A valine on a strand of the target, an Ig-like domain-containing protein, lies where a strand and a helix of a 73-residue minibinder come together. The binder's third strand pairs with a neighbouring target strand, and its two helices add side-chain contacts. All structures and outcomes here are computed rather than measured, with each ranking reflecting how a prediction judges the interface.

Target sequence: MPDRSRHQNLQPSSAADTHQVVQAVSTTVVTGSPSPSVTGEPVTFTATVSAAPPASGTPTGTVTFDFGDGTTPVVLPLTGGTATTGHACTVAAGCPYTVTANYNGDVNYATSSASIIQTVTPGQV

Starting binder: SLELLIVTANINNRDDTIRFEFRFEDRNGQLLGFTTEIPKERFKEYIRPGESEPDAIIRFMNEIIDLLLRLLQ

Backbone model:
């Protein structure tokens, strides 16, 4: 098994000393609990990043959570393909309406993202 | 159960990928969005002999939809 014997089908022969990786496809899903939530209630958001077929393996790297409320996005590492963060909306006008988890890719996996609209109700107690 | 609302595919020239966007609605009316990118070079390899590019795009979309539905269950 020569690692560069396939110049004709993978690589131009002029690039003989360079190994190039074409990224595989990833998918991201995001969930929030509780959903719906009340104003001020912490919500746990979990992002899960998976290899899309035909790729297999567990993507690594980071996920950026954007809470859609003007707060600074949070960058977290994946552990076992997941990242978890908490967030609370303190005012109804600034509560997250669209929460996005952006997988930032790694050398093996292209980016992907997911978003949900978190429903927030006025405080009841 | 999830209802698929829209799927789009657009060229992402910055990263040399095809960007697919998917939108779903769950039984509670919650809207969900997903973006998946495939490098153009990998998409050329994904196309089967004799398959048109539009048919390969549809097949890829369906494979991603199936994966998303499994992950959201």
């Amino acid at each position: 098994m020569p690692d560069r014997s396939r110049h004709q089908n993978l690589q131009p022969s002029s690039a003989a000393d360079t190994h190039q990786v074409v990224q595989a496809v990833s998918t991201t899903v995001v969930t929030g609990s509780p959903s719906p939530s009340v104003t001020g209630e912490p919500v746990t958001f979990t992002a899960t990043v998976s290899a899309a077929p035909p790729a297999s393996g567990t993507p690594t790297g980071t996920v950026t959570f954007d809470f859609g409320d003007g707060t600074t996005p949070v960058v977290l590492p994946l552990t076992g393909g997941t990242a978890t963060t908490g967030h609370a909306c303190t005012v109804a006008a600034g509560c997250p309406y669209t929460v996005t988890a952006n997988y930032n890719g790694d050398v093996n996996y292209a980016t992907s993202s997911a978003s949900i609209i978190q429903t927030v109700t006025p405080g009841q107690v | 159960s999830l209802e698929l609302l829209i799927v789009t595919a657009n060229i992402n020239n910055r990263d040399d990928t095809i960007r697919f966007e998917f939108r779903f609605e769950d039984r509670n009316g919650q809207l969900l969005g997903f973006t998946t990118e495939i490098p153009k070079e990998r998409f050329k390899e994904y196309i089967r002999p004799g398959e048109s590019e539009p048919d390969a795009i549809i097949r890829f979309m369906n494979e991603i939809i199936d994966l998303l539905l499994r992950l959201l269950q």

What happens with L71E, which puts a charge in the binder's second helix where leucine rests on target Val29? The variant ranks far worse than the starting design, the first incumbent, and has no reliable bound arrangement. A carboxylate probably pays to shed water beside valine and gets nothing back.

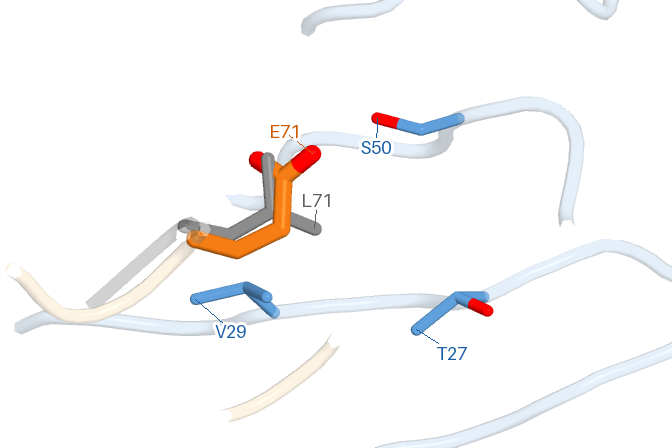
L71E near target Thr27, Val29 and Ser50, with the old side chain gray, the new one orange and target residues blue. In every panel, a dashed line is a polar contact in that particular model; the discussion ignores those that don't recur across predictions.

How does G33V with L68I fare? Binder Gly33 pairs through its backbone with target Ser115, while binder Leu68 grazes target Thr27 to Val29. The ranking hardly moves, and the incumbent stays. The backbone bond survives and the isoleucine reaches target Val29, but binder Arg42 lets go of target Gln23, so gains and losses may cancel.

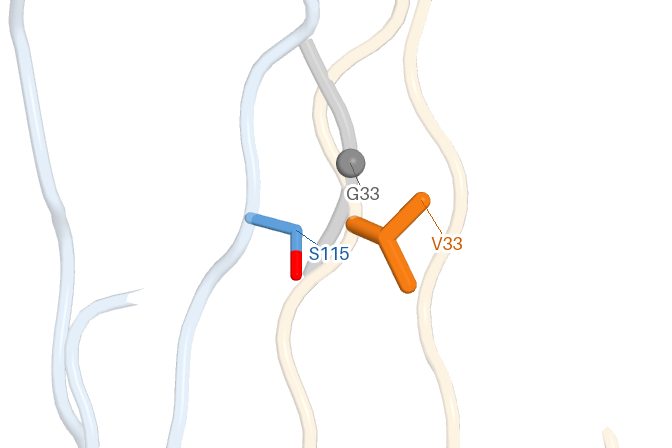
G33V beside target Ser115.

What does F34Y do to a binder ring that lies against target Thr28, Val29 and Ala114? It ranks far worse, and the binder's placement becomes uncertain. The added hydroxyl may be hard to accommodate in this largely nonpolar spot with the surroundings unchanged.

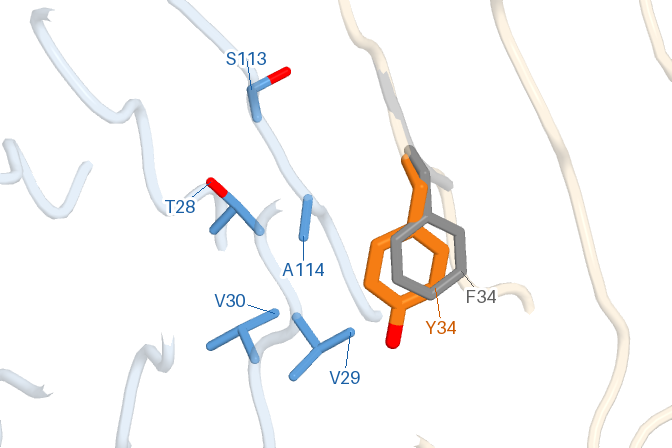
F34Y, laid onto the earlier design's pose, near target Thr28, Val29 and Ala114.

What about E37N, where the binder's glutamate only brushes target Val25, Ala110 and Thr111? This variant ranks far better and becomes the incumbent. The asparagine hydrogen-bonds to both backbone and side chain of target Thr111, although binder Gln30 loses its bond to target Ser35. A shorter, neutral amide that both donates and accepts seems well matched to this strand edge.

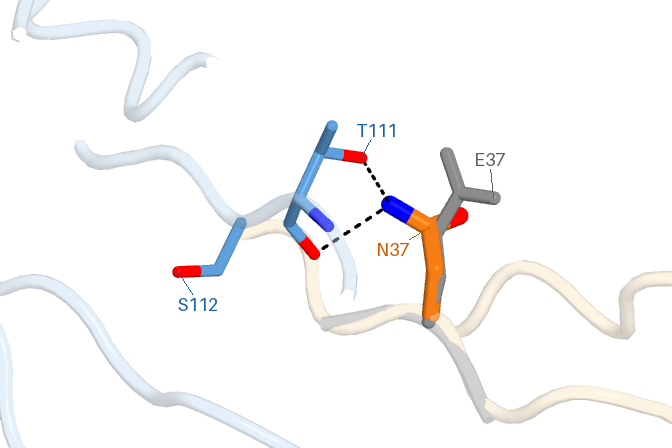
E37N beside target Thr111 and Ser112.

How do F34I and I57E work together, given that binder Phe34 now touches target Val29 and Ala114, and binder Ile57 has no lasting target contact? They rank far worse. Binder Ile34 keeps only target Ala114, and binder Thr35 loses its side-chain bond to target Ser113. The glutamate finds no target partner and might disturb the binder's own fold.

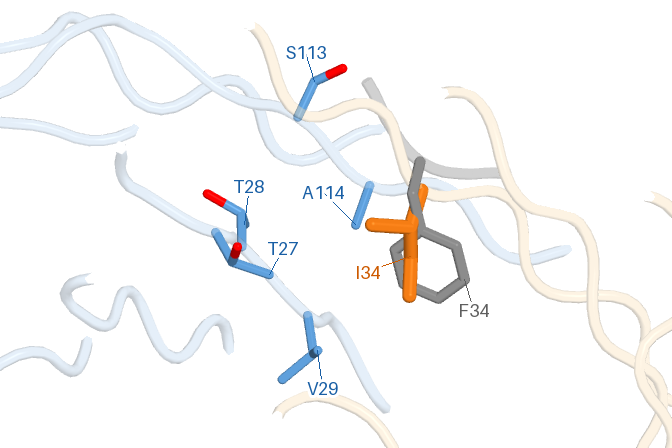
F34I, made alongside I57E, near target Val29, Ser113 and Ala114.

And F34I alone, replacing the same ring on target Val29 and Ala114? It ranks worse than the incumbent. The same contacts disappear, even as binder Leu68 gains target Thr27. Isoleucine seems to underfill the ring's space, and the steeper fall of the previous variant suggests that I57E carries its own cost.

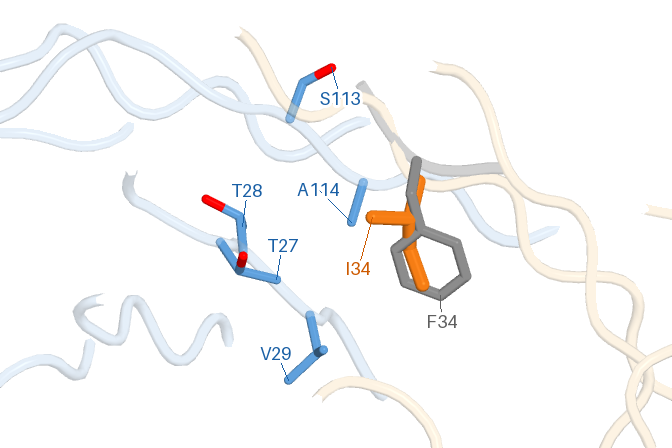
F34I near target Thr27, Val29 and Ala114.

What follows from I38T and L67R? Binder Ile38 sits on target Val25, and binder Leu67 covers target Thr27, Ala52 and Pro53. The result is a worse ranking. Threonine still meets Val25, while arginine keeps Pro53 and bonds to the backbone of target Ala51 but gives up the other packing. New hydrogen bonding apparently fails to repay lost nonpolar contact, though neither edit is isolated.

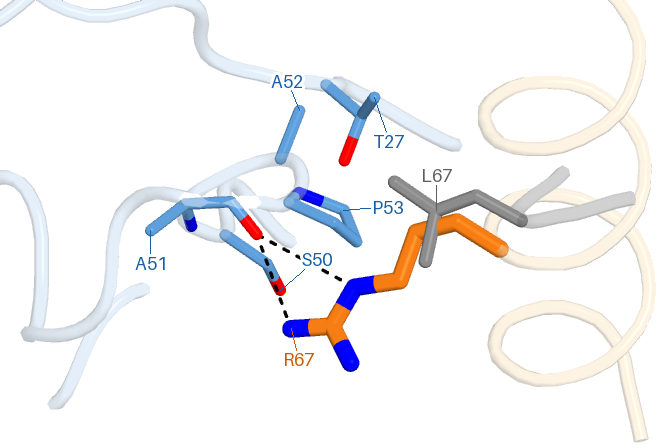
L67R among target Thr27, Ala51, Ala52 and Pro53.

Where does a variant with G33R, F34Y, F60W and L67F land? On the target, the glycine pairs with Ser115, the two phenylalanines touch Val29 with Ala114 and Val25 respectively, and the leucine covers Thr27, Ala52 and Pro53. It ranks worse. Yet binder Arg33 adds a bond to target Ser115, binder Trp60 reaches target Pro53 and Pro54, and binder Phe67 adds target Ser50 and Ala51. The tyrosine keeps the ring's contacts, but binder Thr35 loses its side-chain bond to target Ser113. The contacts do not clearly explain the drop.

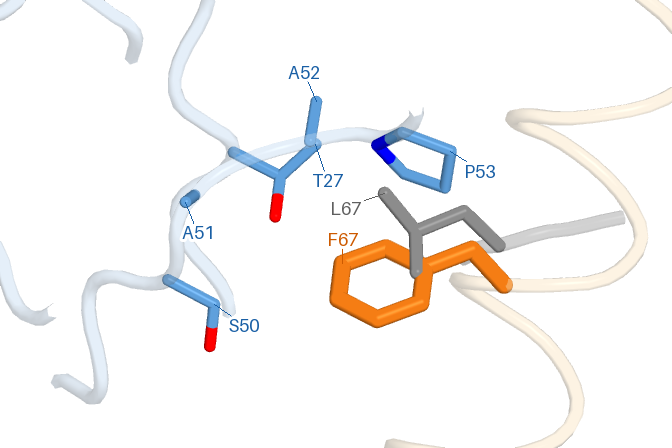
L67F beside target Thr27 and Ser50 through Pro53.

What comes of L32F, which enlarges the binder leucine lying on target Ile116? The variant ranks far worse, with no dependable docking. The side chain remains nonpolar, so the likely problem is shape: a rigid ring may crowd the paired strands.

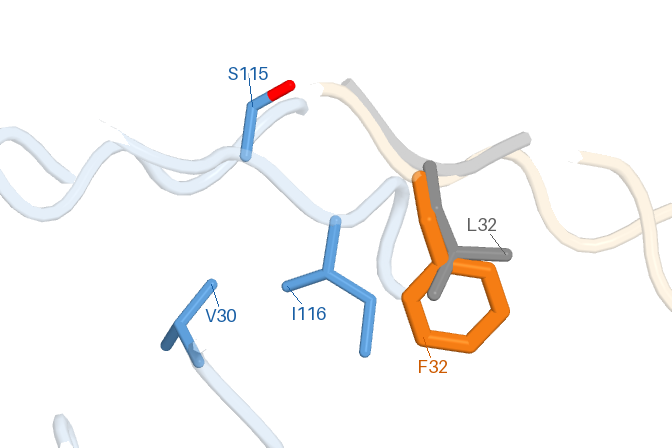
L32F near target Val30, Ser115 and Ile116.

What if Q30S and L32T shorten the binder side chains that bond to the backbone of target Ile117 and rest on target Ile116? This also ranks far worse, leaving the complex unresolved. Serine may lack the reach, and threonine the nonpolar surface, but their effects cannot be separated.

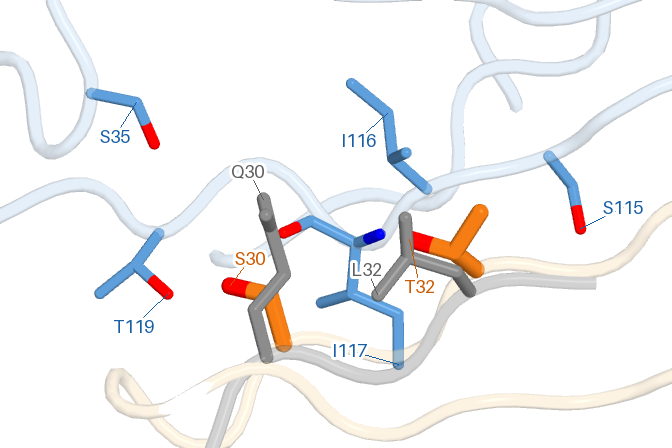
Q30S and L32T, laid onto the earlier design's pose, near target Ser35, Ile116 and Ile117.

How does N37S compare, swapping the binder amide that bonds to target Thr111 for a hydroxyl? It ranks far worse. Serine merely skims target Val25, Ala110 and Thr111, and a new bond from binder Thr36 to the backbone of target Ser26 does not compensate. With glutamate also ranking below asparagine, this position seems to need particular length and geometry as well as polarity.

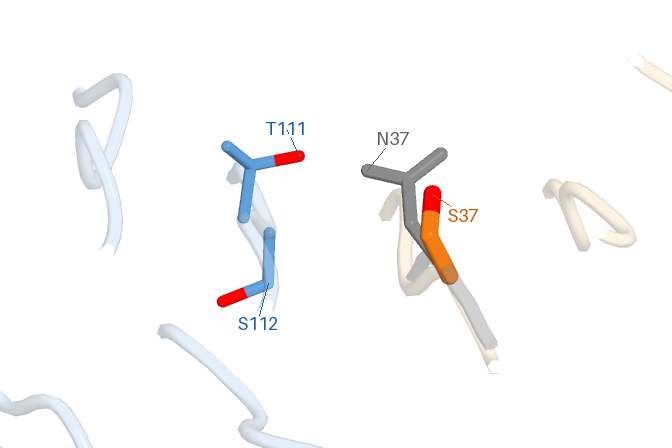
N37S beside target Thr111 and Ser112.

What is the effect of R23L, L31R, P39Q and R42Y? Binder Arg23 has no regular target partner, and binder Leu31 pairs with and leans on target Ile117. The proline touches target Val22 and Gln23, while binder Arg42 bonds to their backbones and lies along them and target Ala24. The combination ranks better and takes over as incumbent. Binder Gln39 bonds to the backbone and side chain of target Gln23, and binder Tyr42 covers target Val22, Ala24 and Val25. Binder Leu23 stays out of contact, and binder Arg31 loses the hold on target Ile117. Matching amide to amide and ring to nonpolar patch plausibly outweighs that loss, but no single edit can be credited.

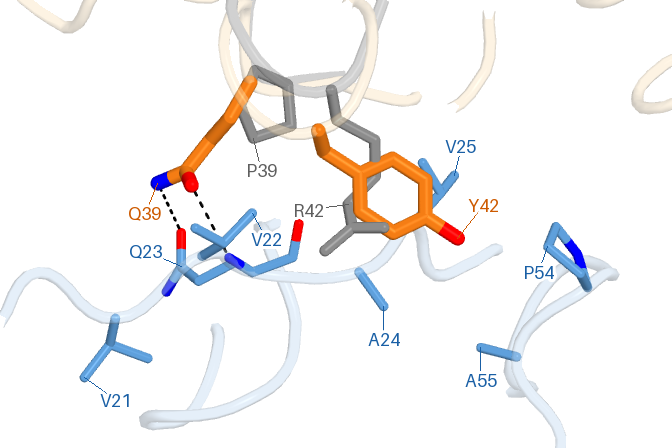
R42Y and P39Q near target Val22, Gln23, Ala24 and Val25.

How does this incumbent take R27E, in a binder loop without steady target contact, plus F34I, at the ring on target Val29 and Ala114? The pair ranks worse. Isoleucine retains both partners this time, and binder Leu68 gains target Thr27, so the contacts offer no explanation. Looser packing or the charge reversal could be responsible.

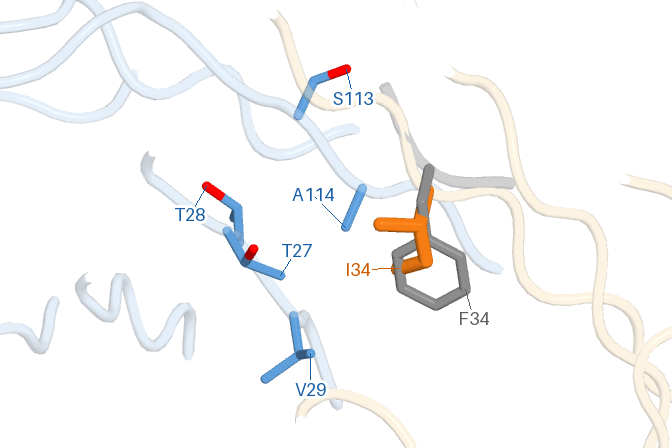
F34I, made alongside R27E, near target Thr27, Val29 and Ala114.

What do R31Y, L32F, I38Y and E41V bring? The arginine grazes target Ser115 to Ile117, and the other three rest on target Ile116, Val25 and Val22 respectively. The variant ranks far worse and cannot be placed with confidence. L32F, already damaging alone, is a reasonable suspect, though the others may contribute.

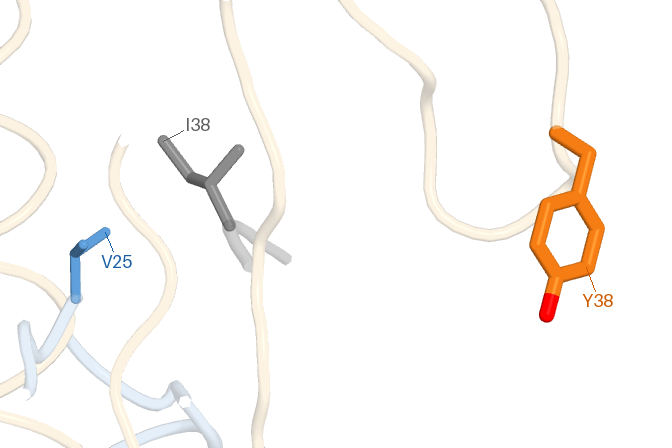
I38Y, laid onto the earlier design's pose, beside target Val25.

What happens with T35K and Y42D, where the binder's threonine bonds to target Ser113 by backbone and side chain, and its tyrosine covers target Val22, Ala24 and Val25? The ranking is far worse, and no trustworthy complex emerges. Lysine removes a short-range hydroxyl partner and aspartate puts charge against nonpolar groups, so either could be the cause.

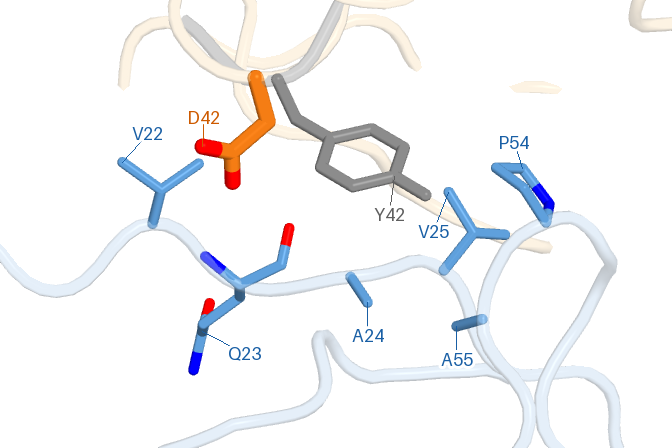
Y42D, laid onto the earlier design's pose, near target Val22, Ala24 and Val25.

How does F34I fare with L68I, replacing the ring on target Val29 and Ala114 and the leucine that skims target Thr27 to Val29? Together they rank better, and both are kept. Binder Ile34 holds the ring's partners, binder Ile68 settles on target Thr27, and binder Leu71 adds target Ser50. Binder Thr36 switches its bond from target Ser26 to Thr27, which binder Ile64 no longer touches. Since neither edit improves a ranking in its earlier settings, the two isoleucines may fit jointly, though neither is tested alone on this incumbent.

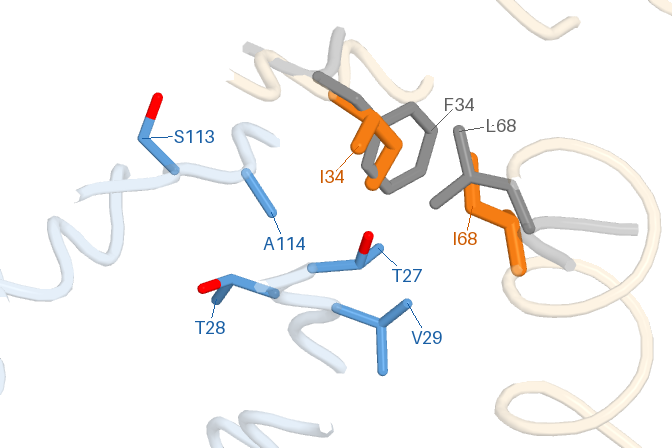
F34I and L68I near target Thr27, Val29 and Ala114.

That variant is the best overall, carrying R23L, L31R, F34I, E37N, P39Q, R42Y and L68I. It ranks far better than the start and has a confidently predicted interface.

Final binder: SLELLIVTANINNRDDTIRFEFLFEDRNGQRLGITTNIQKEYFKEYIRPGESEPDAIIRFMNEIIDLILRLLQ

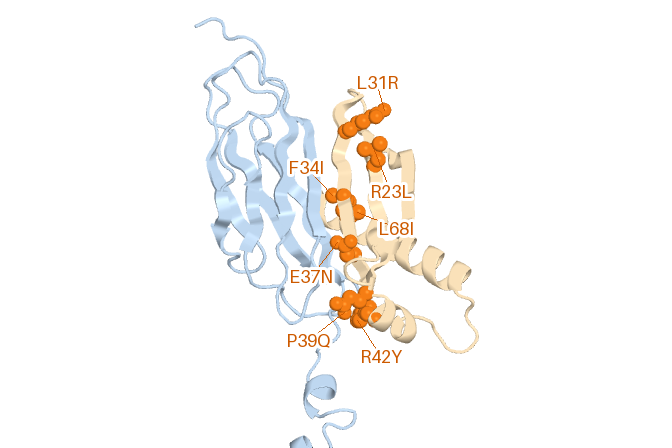
The whole final complex, with the target pale blue, the binder pale orange and side chains that differ from the start as orange spheres.

The predictions favor a binder strand paired with target Ser113 and Ser115, with closely fitted side chains along it. The clearest preferences are binder Asn37 for target Thr111 and binder Leu32 for target Ile116. Grouped edits also support binder Gln30 toward target Ile117, binder Thr35 opposite target Ser113, binder Gln39 at target Gln23, and binder Tyr42 over target Val22, Ala24 and Val25.

They also favor nonpolar cover for target Val25, Thr27 and Val29, supplied by binder positions 34, 38, 60, 67, 68, 71 and 72. Binder position 34 does best with phenylalanine unless isoleucine arrives at both 34 and 68. On the binder, the things to avoid are glutamate at 71, a ring at 32, tyrosine at 34, and serine or glutamate at 37, as well as charge or bulk added simply to make more contacts.